A cysteine, the only one in the site, lies on a strand of the target, a sulfurtransferase from Poribacteria bacterium. A small alanine-rich loop follows it, and nearby helices display both charged and hydrophobic side chains. The binder is an antibody Fv.

Target sequence: MKTPMDLVLEAKQEIPEVSVDELKGKLDRDDNLVLIDVREGEEFSQGCIPSAIHMSRGTLEFQIGSQVPNQDQEIVLYCAAGARSLLAAQSLEKMGYKSLFSVEGGFRQWLDEGYEVASVEY

Starting design: VH: QVQLQQSAAELARPGASVKMSCKASGYKKPTRNSHWVKQRPGQGLEWIGYIFLGNGETEYNQNFKDKTTLTADKSSSTAYMQLNSLTSEDSAVYYCARKENAIYFAYWGQGTLVTVSA VL: DIVLTQSPASLAVSLGQRATISCRASESVEFDYLYFLNWFQQTPGQPPKLLIYGALLLASGVPARFSGSGSGTDFSLNIHPMEEDDTAMYFCQQYKNLPLTFGGGTKLEIK

Co-folded model of the target and the binder:
Amino acid sequence: MKTPMDLVLEAKQEIPEVSVDELKGKLDRDDNLVLIDVREGEEFSQGCIPSAIHMSRGTLEFQIGSQVPNQDQEIVLYCAAGARSLLAAQSLEKMGYKSLFSVEGGFRQWLDEGYEVASVEY
Amino acid sequence: QVQLQQSAAELARPGASVKMSCKASGYKKPTRNSHWVKQRPGQGLEWIGYIFLGNGETEYNQNFKDKTTLTADKSSSTAYMQLNSLTSEDSAVYYCARKENAIYFAYWGQGTLVTVSA
Amino acid sequence: DIVLTQSPASLAVSLGQRATISCRASESVEFDYLYFLNWFQQTPGQPPKLLIYGALLLASGVPARFSGSGSGTDFSLNIHPMEEDDTAMYFCQQYKNLPLTFGGGTKLEIK
């Protein structure tokens, strides 16, 4: 029987990851990417990575098509620590998105590096 | 590759202070947290705290807050730890360690031996 | 503080056999479905060397005969087959909560 961790480890073999430092560099250069926060709404409302678009994992597949219609668009996904975003990226890969990255360490690591946090207004 | 070079061994008297250094090289982004760990002879490991080289922010293990002062020079990618009011219990090897993104303590310095003798 | 209790304190294993070292945490080291637990090897006079991170993941350059397992509060380091170079102290360490804490260590030797 597979555990949730078994699924995460399988996803790590399939989905490329970026560090929070790599992501910070991409954002500072204003690279052409879409940054998606797949955490729950309560998590997002308490702070997020600047420029992130919120699409909770539970609704991601239903929102992504209208928000990111170009399946060649570079998409970077993050969650709290990097597990949920790997699984989310696998789901988008099945939909035909071709340039997907998950943030290793997630928002927890972003905070630990002392990087800027955006406030979310209701 | 990434290397952490620590300063030489210190011999000190009780009540004195010592300041040791940990210089990083080979990092593309030199502003990462520098962690410090104490190991007394034949003993386990105790986390002392860290300093974020980018802005000088620190976190201390409460057991070391009055004993240690962490500082940094980000231009040289060097972290410093000062030990105050030395006692024989401070005789130990002190390591610096740094993480690679979310992988804690991927890199270790060689250690600085501090010997406190009456 | 999260207290890590290692067992056994000392272990002797015949060359080529399996060594198993246990680490028990006083509370869960899980955050967001990941485990924040490391394993280190330390030979005398050397700094600790990272073997396993995230409880399960092999660090770069570490031989595949090392493996980690466990969940929640109970974790193990396995070495199979045991080789001469594996004589060392082994420590678990949690990085879920500050202060970061280490287990008391397990001395591993060839029987």

HC and LC mark the binder's heavy and light chains, each numbered sequentially; residues without a chain label belong to the target. Each mutant is built on and compared with the incumbent, the best design so far. No affinity has been measured here: every structure and outcome is a computed prediction.

## Mutant 1

In which direction does HC N101T with LC L34H/F36P shift affinity?

Prediction: Sharply downward. In the incumbent, HC N101 in CDR-H3 rests on S19 and hydrogen-bonds to V20, E104 and Q109. In CDR-L1, LC L34 packs against M5, A81 and A83, and LC F36 against R108. The mutant has no reliable docked structure. A polar histidine may suit the hydrophobic patch poorly and proline may distort the loop, but the effects cannot be separated.

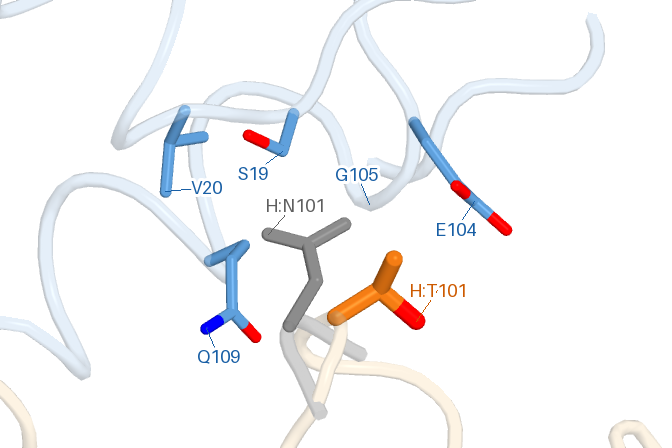
HC N101T near target S19, V20, E104 and Q109, with the old side chain gray, the new one orange and target residues blue. In every panel, a dashed line is a polar contact in that particular model; only those that persist from model to model count as bonds in the text.

## Mutant 2

Is HC K99S a tighter or a looser binder than the incumbent?

Prediction: Looser. HC K99 in CDR-H3 forms a salt bridge with D112, and with serine there the complex cannot be modelled confidently. A short, neutral side chain probably cannot replace lysine's reach and charge.

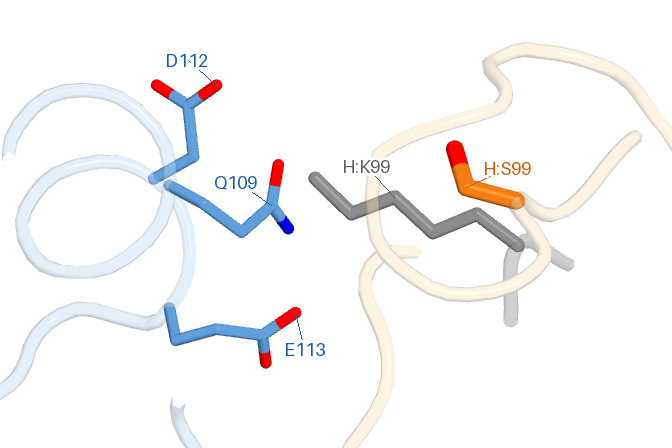
HC K99S near target Q109, D112 and E113.

## Mutant 3

Which binds more tightly, HC Y104P or the incumbent?

Prediction: Neither; they look equivalent. Proline gives up this CDR-H3 tyrosine's hydrogen bond to D112. HC K99 switches from D112 to E113 and HC A102 settles against E104, while HC R32 loses its salt bridge to D21. The changes may cancel out, and the incumbent stays.

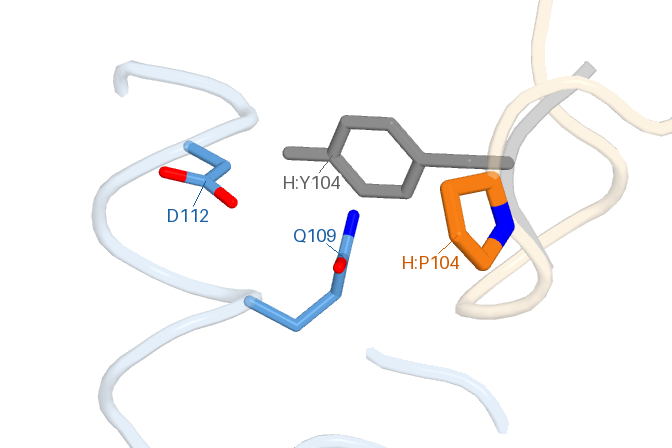
HC Y104P near target Q109 and D112.

## Mutant 4

If you tried HC N101R with LC Y33K, what would you anticipate for binding?

Prediction: A steep decline. HC N101 lies close against the target backbone, whereas LC Y33 in CDR-L1 only grazes M5. No dependable pose emerges. Arginine may be too bulky there, or lysine unwelcome near the target's R84.

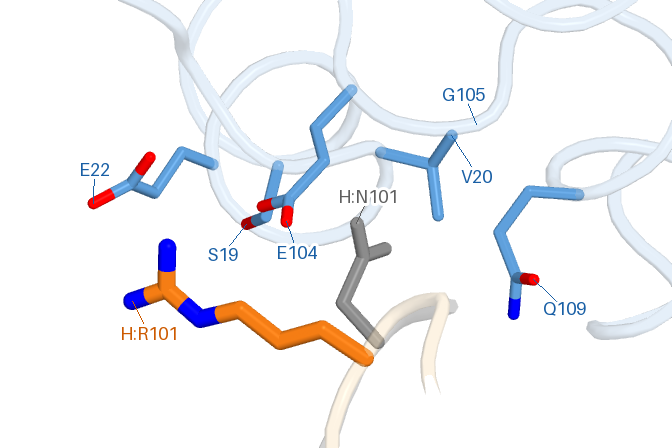
HC N101R near target S19, V20, E22, E104 and Q109.

## Mutant 5

Which way does LC Y35F/F36V move affinity?

Prediction: Downward. LC Y35 packs against M5 and LC F36 against R108, but the mutant's placement is uncertain. The first loses a hydroxyl, the second a whole ring. A flat ring makes a good surface for arginine, so its loss is a plausible, though untested, cause.

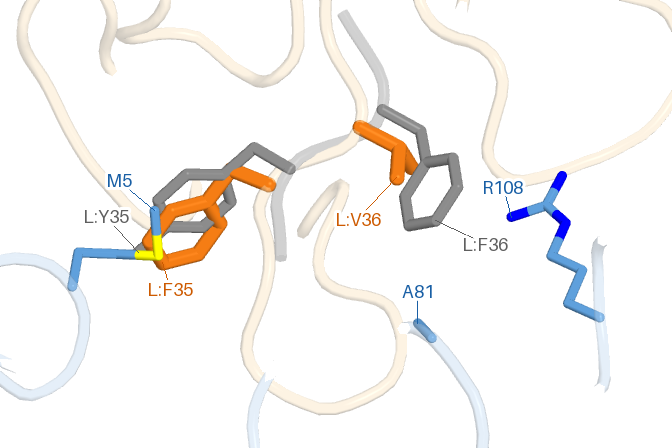
LC Y35F/F36V near target M5, A81 and R108.

## Mutant 6

Does LC Y33F/Y35T/Y95L make a tighter or a looser binder?

Prediction: Much looser. LC Y35 leans on M5, which LC Y33 just brushes, and the backbone of LC Y95 in CDR-L3 hydrogen-bonds to R108. With all three tyrosines replaced, no trustworthy complex is found. Threonine may cover M5 poorly, or the loops may lose internal support.

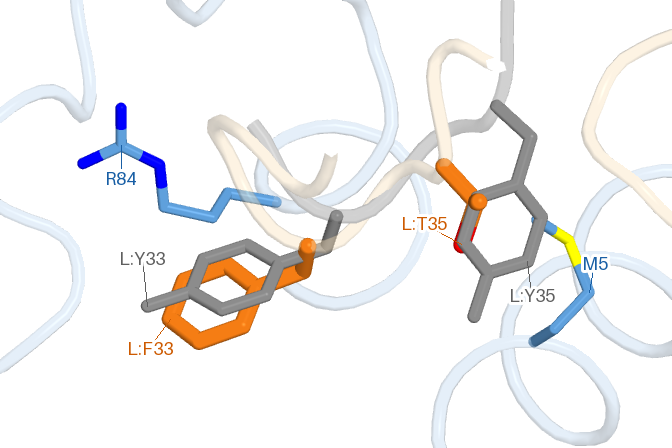
LC Y33F/Y35T near target M5 and R84.

## Mutant 7

Compare HC T31S/G54L/A102S with the incumbent: which binds more tightly?

Prediction: The mutant, which becomes the incumbent. HC A102 only packs against Q109; serine keeps that contact and hydrogen-bonds to E104 through both side chain and backbone. HC 31 in CDR-H1 and HC 54 in CDR-H2 make no lasting contact before or after, and HC R32 loses its D21 salt bridge. A small hydroxyl beside a carboxylate is the likeliest benefit, though it is not tested alone.

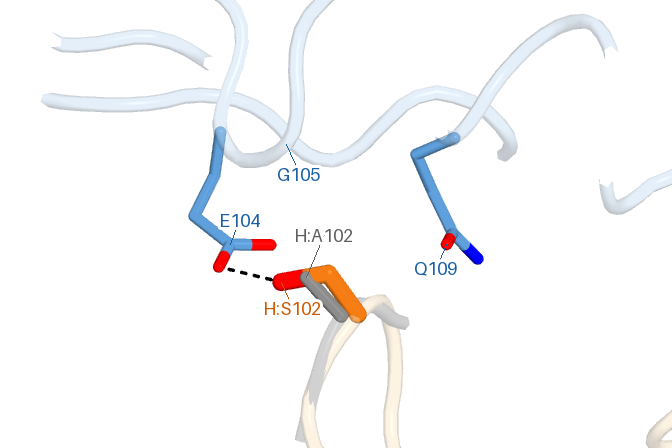
HC A102S near target E104, G105 and Q109.

## Mutant 8

What would you expect for binding from HC F52N with LC F36Y?

Prediction: An improvement, and both substitutions carry forward. In CDR-H2, HC F52 merely rests on E113, whereas asparagine hydrogen-bonds to the backbone of D112 and E113. HC S31, HC R32 and HC N33 also gain hydrogen bonds to this acidic pair. LC Y36 keeps a ring on R108. The polar network suggests a better match than phenylalanine offers, but either substitution could contribute.

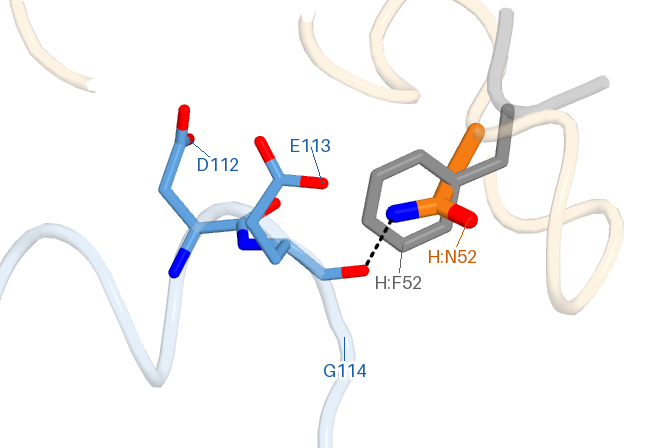
HC F52N near target D112, E113 and G114.

## Mutant 9

In which direction does HC K99R/S102A with LC Y95H shift affinity?

Prediction: Downward. HC R99 preserves the D112 salt bridge but lacks the lysine's hydrogen bond to Q109. Alanine at HC 102 drops the bond to E104 and hardly reaches the target, and HC N33 lets go of D112. LC H95 retains the backbone bond to R108. The thinner heavy-chain network probably accounts for the decline.

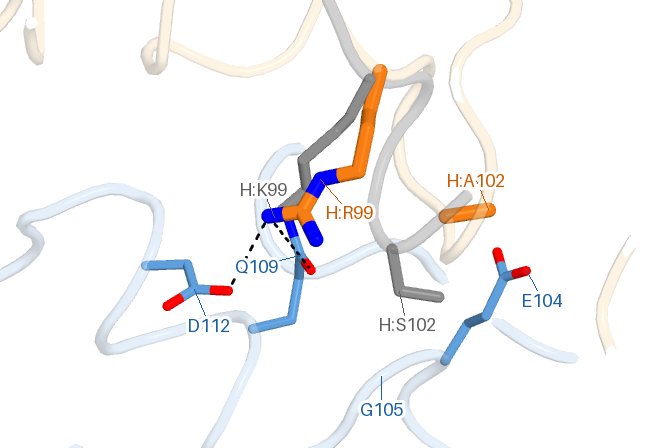
HC K99R/S102A near target E104, Q109 and D112.

## Mutant 10

Is HC R32H with LC F31E tighter or looser than the incumbent?

Prediction: Far looser. In the incumbent, HC R32 forms salt bridges with D21 and E113 and a hydrogen bond with Y115, while LC F31 packs against A80, A81 and R108. The mutant yields no credible pose. A charged glutamate may be costly against the alanines, although the histidine could share responsibility.

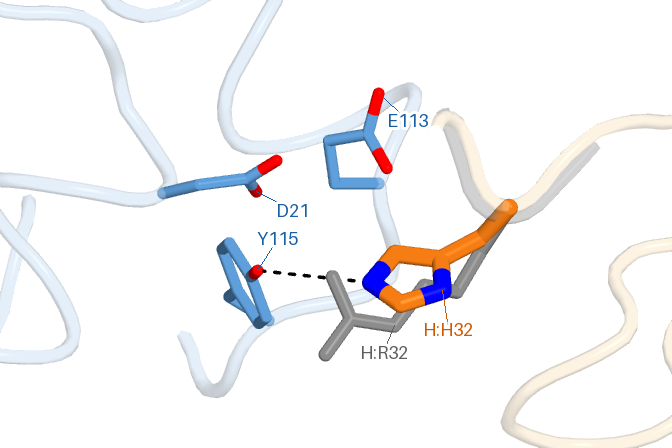
HC R32H near target D21, E113 and Y115.

## Mutant 11

Which binds more tightly, HC R32N or the incumbent?

Prediction: HC R32N, which takes over. Arginine's salt bridges and its bond to Y115 disappear, but asparagine packs against E113 and hydrogen-bonds to both its side chain and backbone. Nearby, HC K29 picks up salt bridges to D21 and E113. The compact amide seems to fit closely while the lysine supplies the charge. This points toward LC F31E, or histidine's shape, as the trouble in mutant 10.

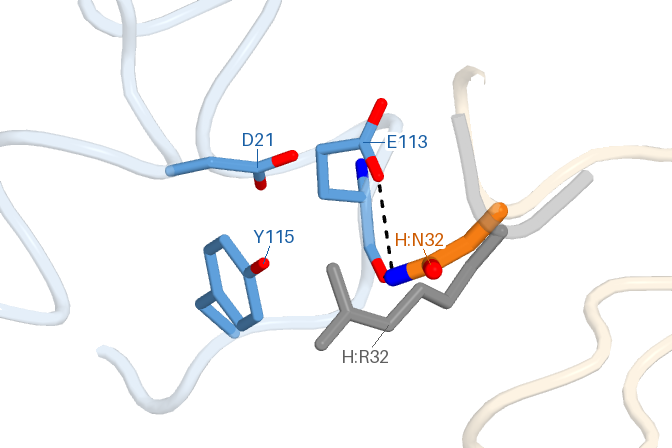
HC R32N near target D21, E113 and Y115.

## Mutant 12

If you tried LC D32P, what would you anticipate for binding?

Prediction: A large decline. LC D32 in CDR-L1 packs against A80 and A81, hydrogen-bonds to the A81 backbone and forms a salt bridge with R84. Proline loses all of this and only skims A83. New contacts from HC S102 do not compensate, suggesting that the carboxylate, and perhaps the loop's shape, anchors this end.

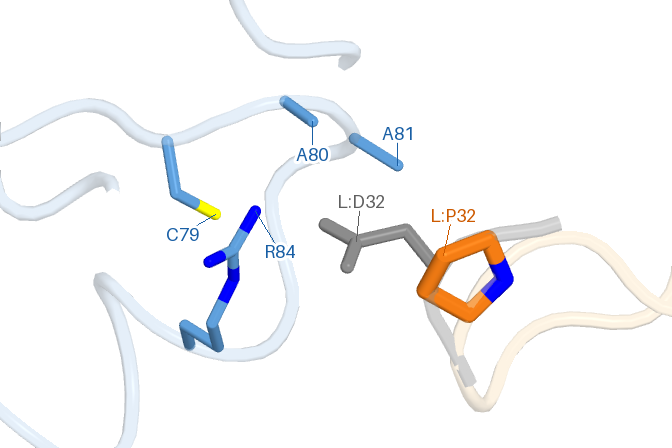
LC D32P near target C79, A80, A81 and R84.

## Mutant 13

Which way does LC K96Q move affinity?

Prediction: Neither way, so the incumbent remains. LC K96 in CDR-L3 binds R108 through its backbone alone. Glutamine adds a side-chain hydrogen bond, but HC N52 and LC D32 lose bonds to the target backbone, possibly offsetting it.

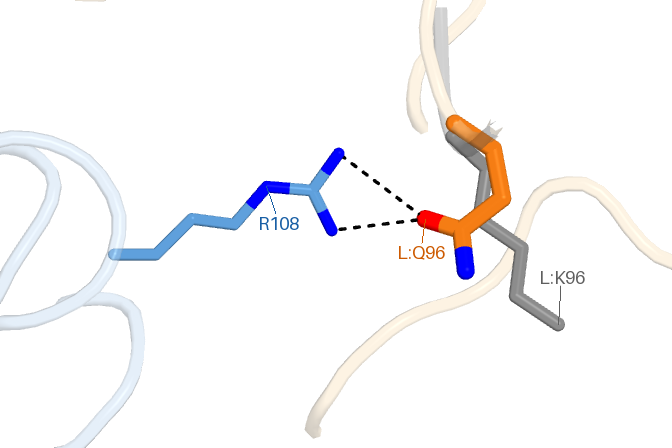
LC K96Q beside target R108.

## Mutant 14

Does LC F31I/L34G/K96G make a tighter or a looser binder?

Prediction: Much looser. LC I31 scarcely reaches A81 and R108, against which phenylalanine packs, and LC G34 abandons M5, A81 and A83. LC D32 also loses its hydrogen bond to A81. LC G96 keeps the backbone bond to R108, so lost hydrophobic packing is the likelier explanation.

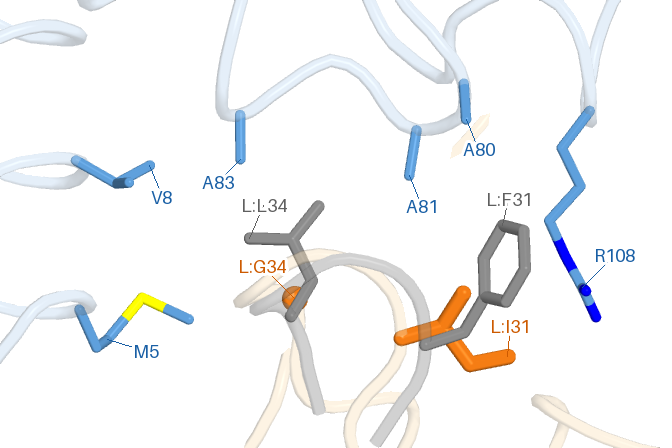
LC F31I/L34G near target M5, A80, A81, A83 and R108.

## Mutant 15

Compare LC L34I with the incumbent: which binds more tightly?

Prediction: Neither, and leucine stays. Isoleucine loses M5 but still covers A81 and A83, while some heavy-chain contacts rearrange. A hydrophobic side chain of similar size appears sufficient.

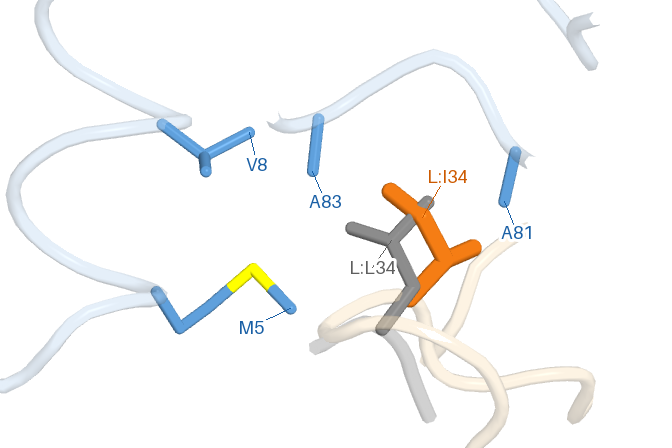
LC L34I near target M5, V8, A81 and A83.

## Mutant 16

What would you expect for binding from HC N101G?

Prediction: Essentially no change, and the incumbent stands. Asparagine's packing on S19 and hydrogen bonds to E104 give way to backbone bonds from HC G101 to Q109 and from HC S102 to E104. The side chain looks dispensable here, so mutants 1 and 4 may reflect awkward replacements or their other substitutions.

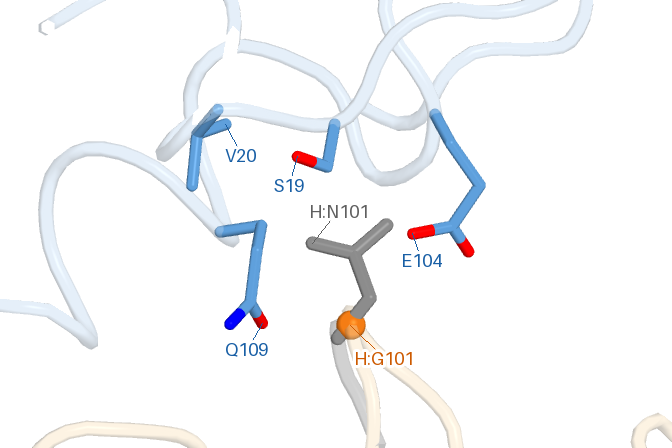
HC N101G near target S19, V20, E104 and Q109.

## Mutant 17

In which direction does LC K96D shift affinity?

Prediction: Upward, making this the incumbent. Aspartate keeps the backbone bond to R108 and adds a salt bridge to it. HC S102 gains bonds to Q109 and E113, while HC K29, HC N52 and HC K99 lose some polar contacts. Because neutral glutamine made no clear difference, the opposite charge probably matters more than simply removing lysine.

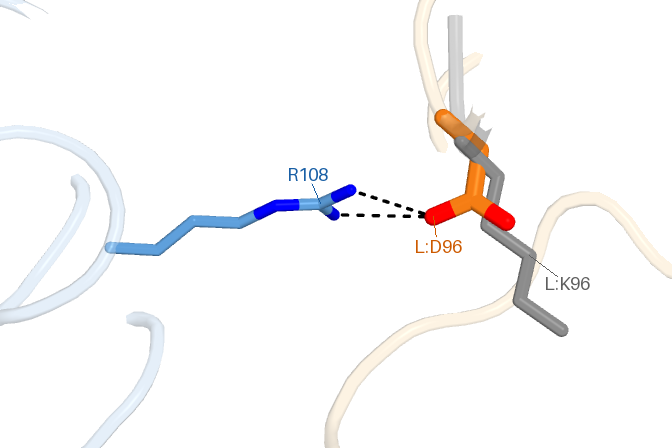
LC K96D beside target R108.

## What does this target want from a binder?

The best design overall carries HC T31S/R32N/F52N/G54L/A102S and LC F36Y/K96D. Its interface is modelled with confidence, and it is predicted to bind far more tightly than the starting design.

Final design: VH: QVQLQQSAAELARPGASVKMSCKASGYKKPSNNSHWVKQRPGQGLEWIGYINLLNGETEYNQNFKDKTTLTADKSSSTAYMQLNSLTSEDSAVYYCARKENSIYFAYWGQGTLVTVSA VL: DIVLTQSPASLAVSLGQRATISCRASESVEFDYLYYLNWFQQTPGQPPKLLIYGALLLASGVPARFSGSGSGTDFSLNIHPMEEDDTAMYFCQQYDNLPLTFGGGTKLEIK

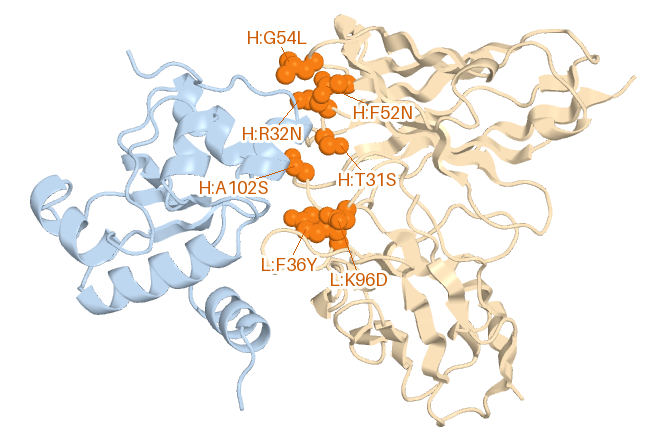
The final complex, with the target pale blue, the binder pale orange and side chains that differ from the start as orange spheres.

On the light chain, the predictions favor acidic partners for the target's arginines: LC D32 for R84 and LC D96 for R108. They also favor rings at LC 31 and LC 36 against R108, with LC F31 covering A80 and A81 too. Leucine or isoleucine at LC 34 suits A81 and A83, and LC Y35 stays on M5.

On the heavy chain, they favor lysine at HC 99 for D112 and compact hydrogen-bonding side chains around Q109, D112 and E113: asparagine at HC 32 and HC 52, and serine at HC 102. In the final model, HC K29 pairs with D21 and HC L54 rests on G114 and Y115. HC 101 tolerates glycine, and HC 104 proline.

The predictions argue against proline at LC 32 and serine at HC 99. Less certainly, since those substitutions came in groups, they discourage shrinking CDR-L1's hydrophobic contact residues or making them polar or charged.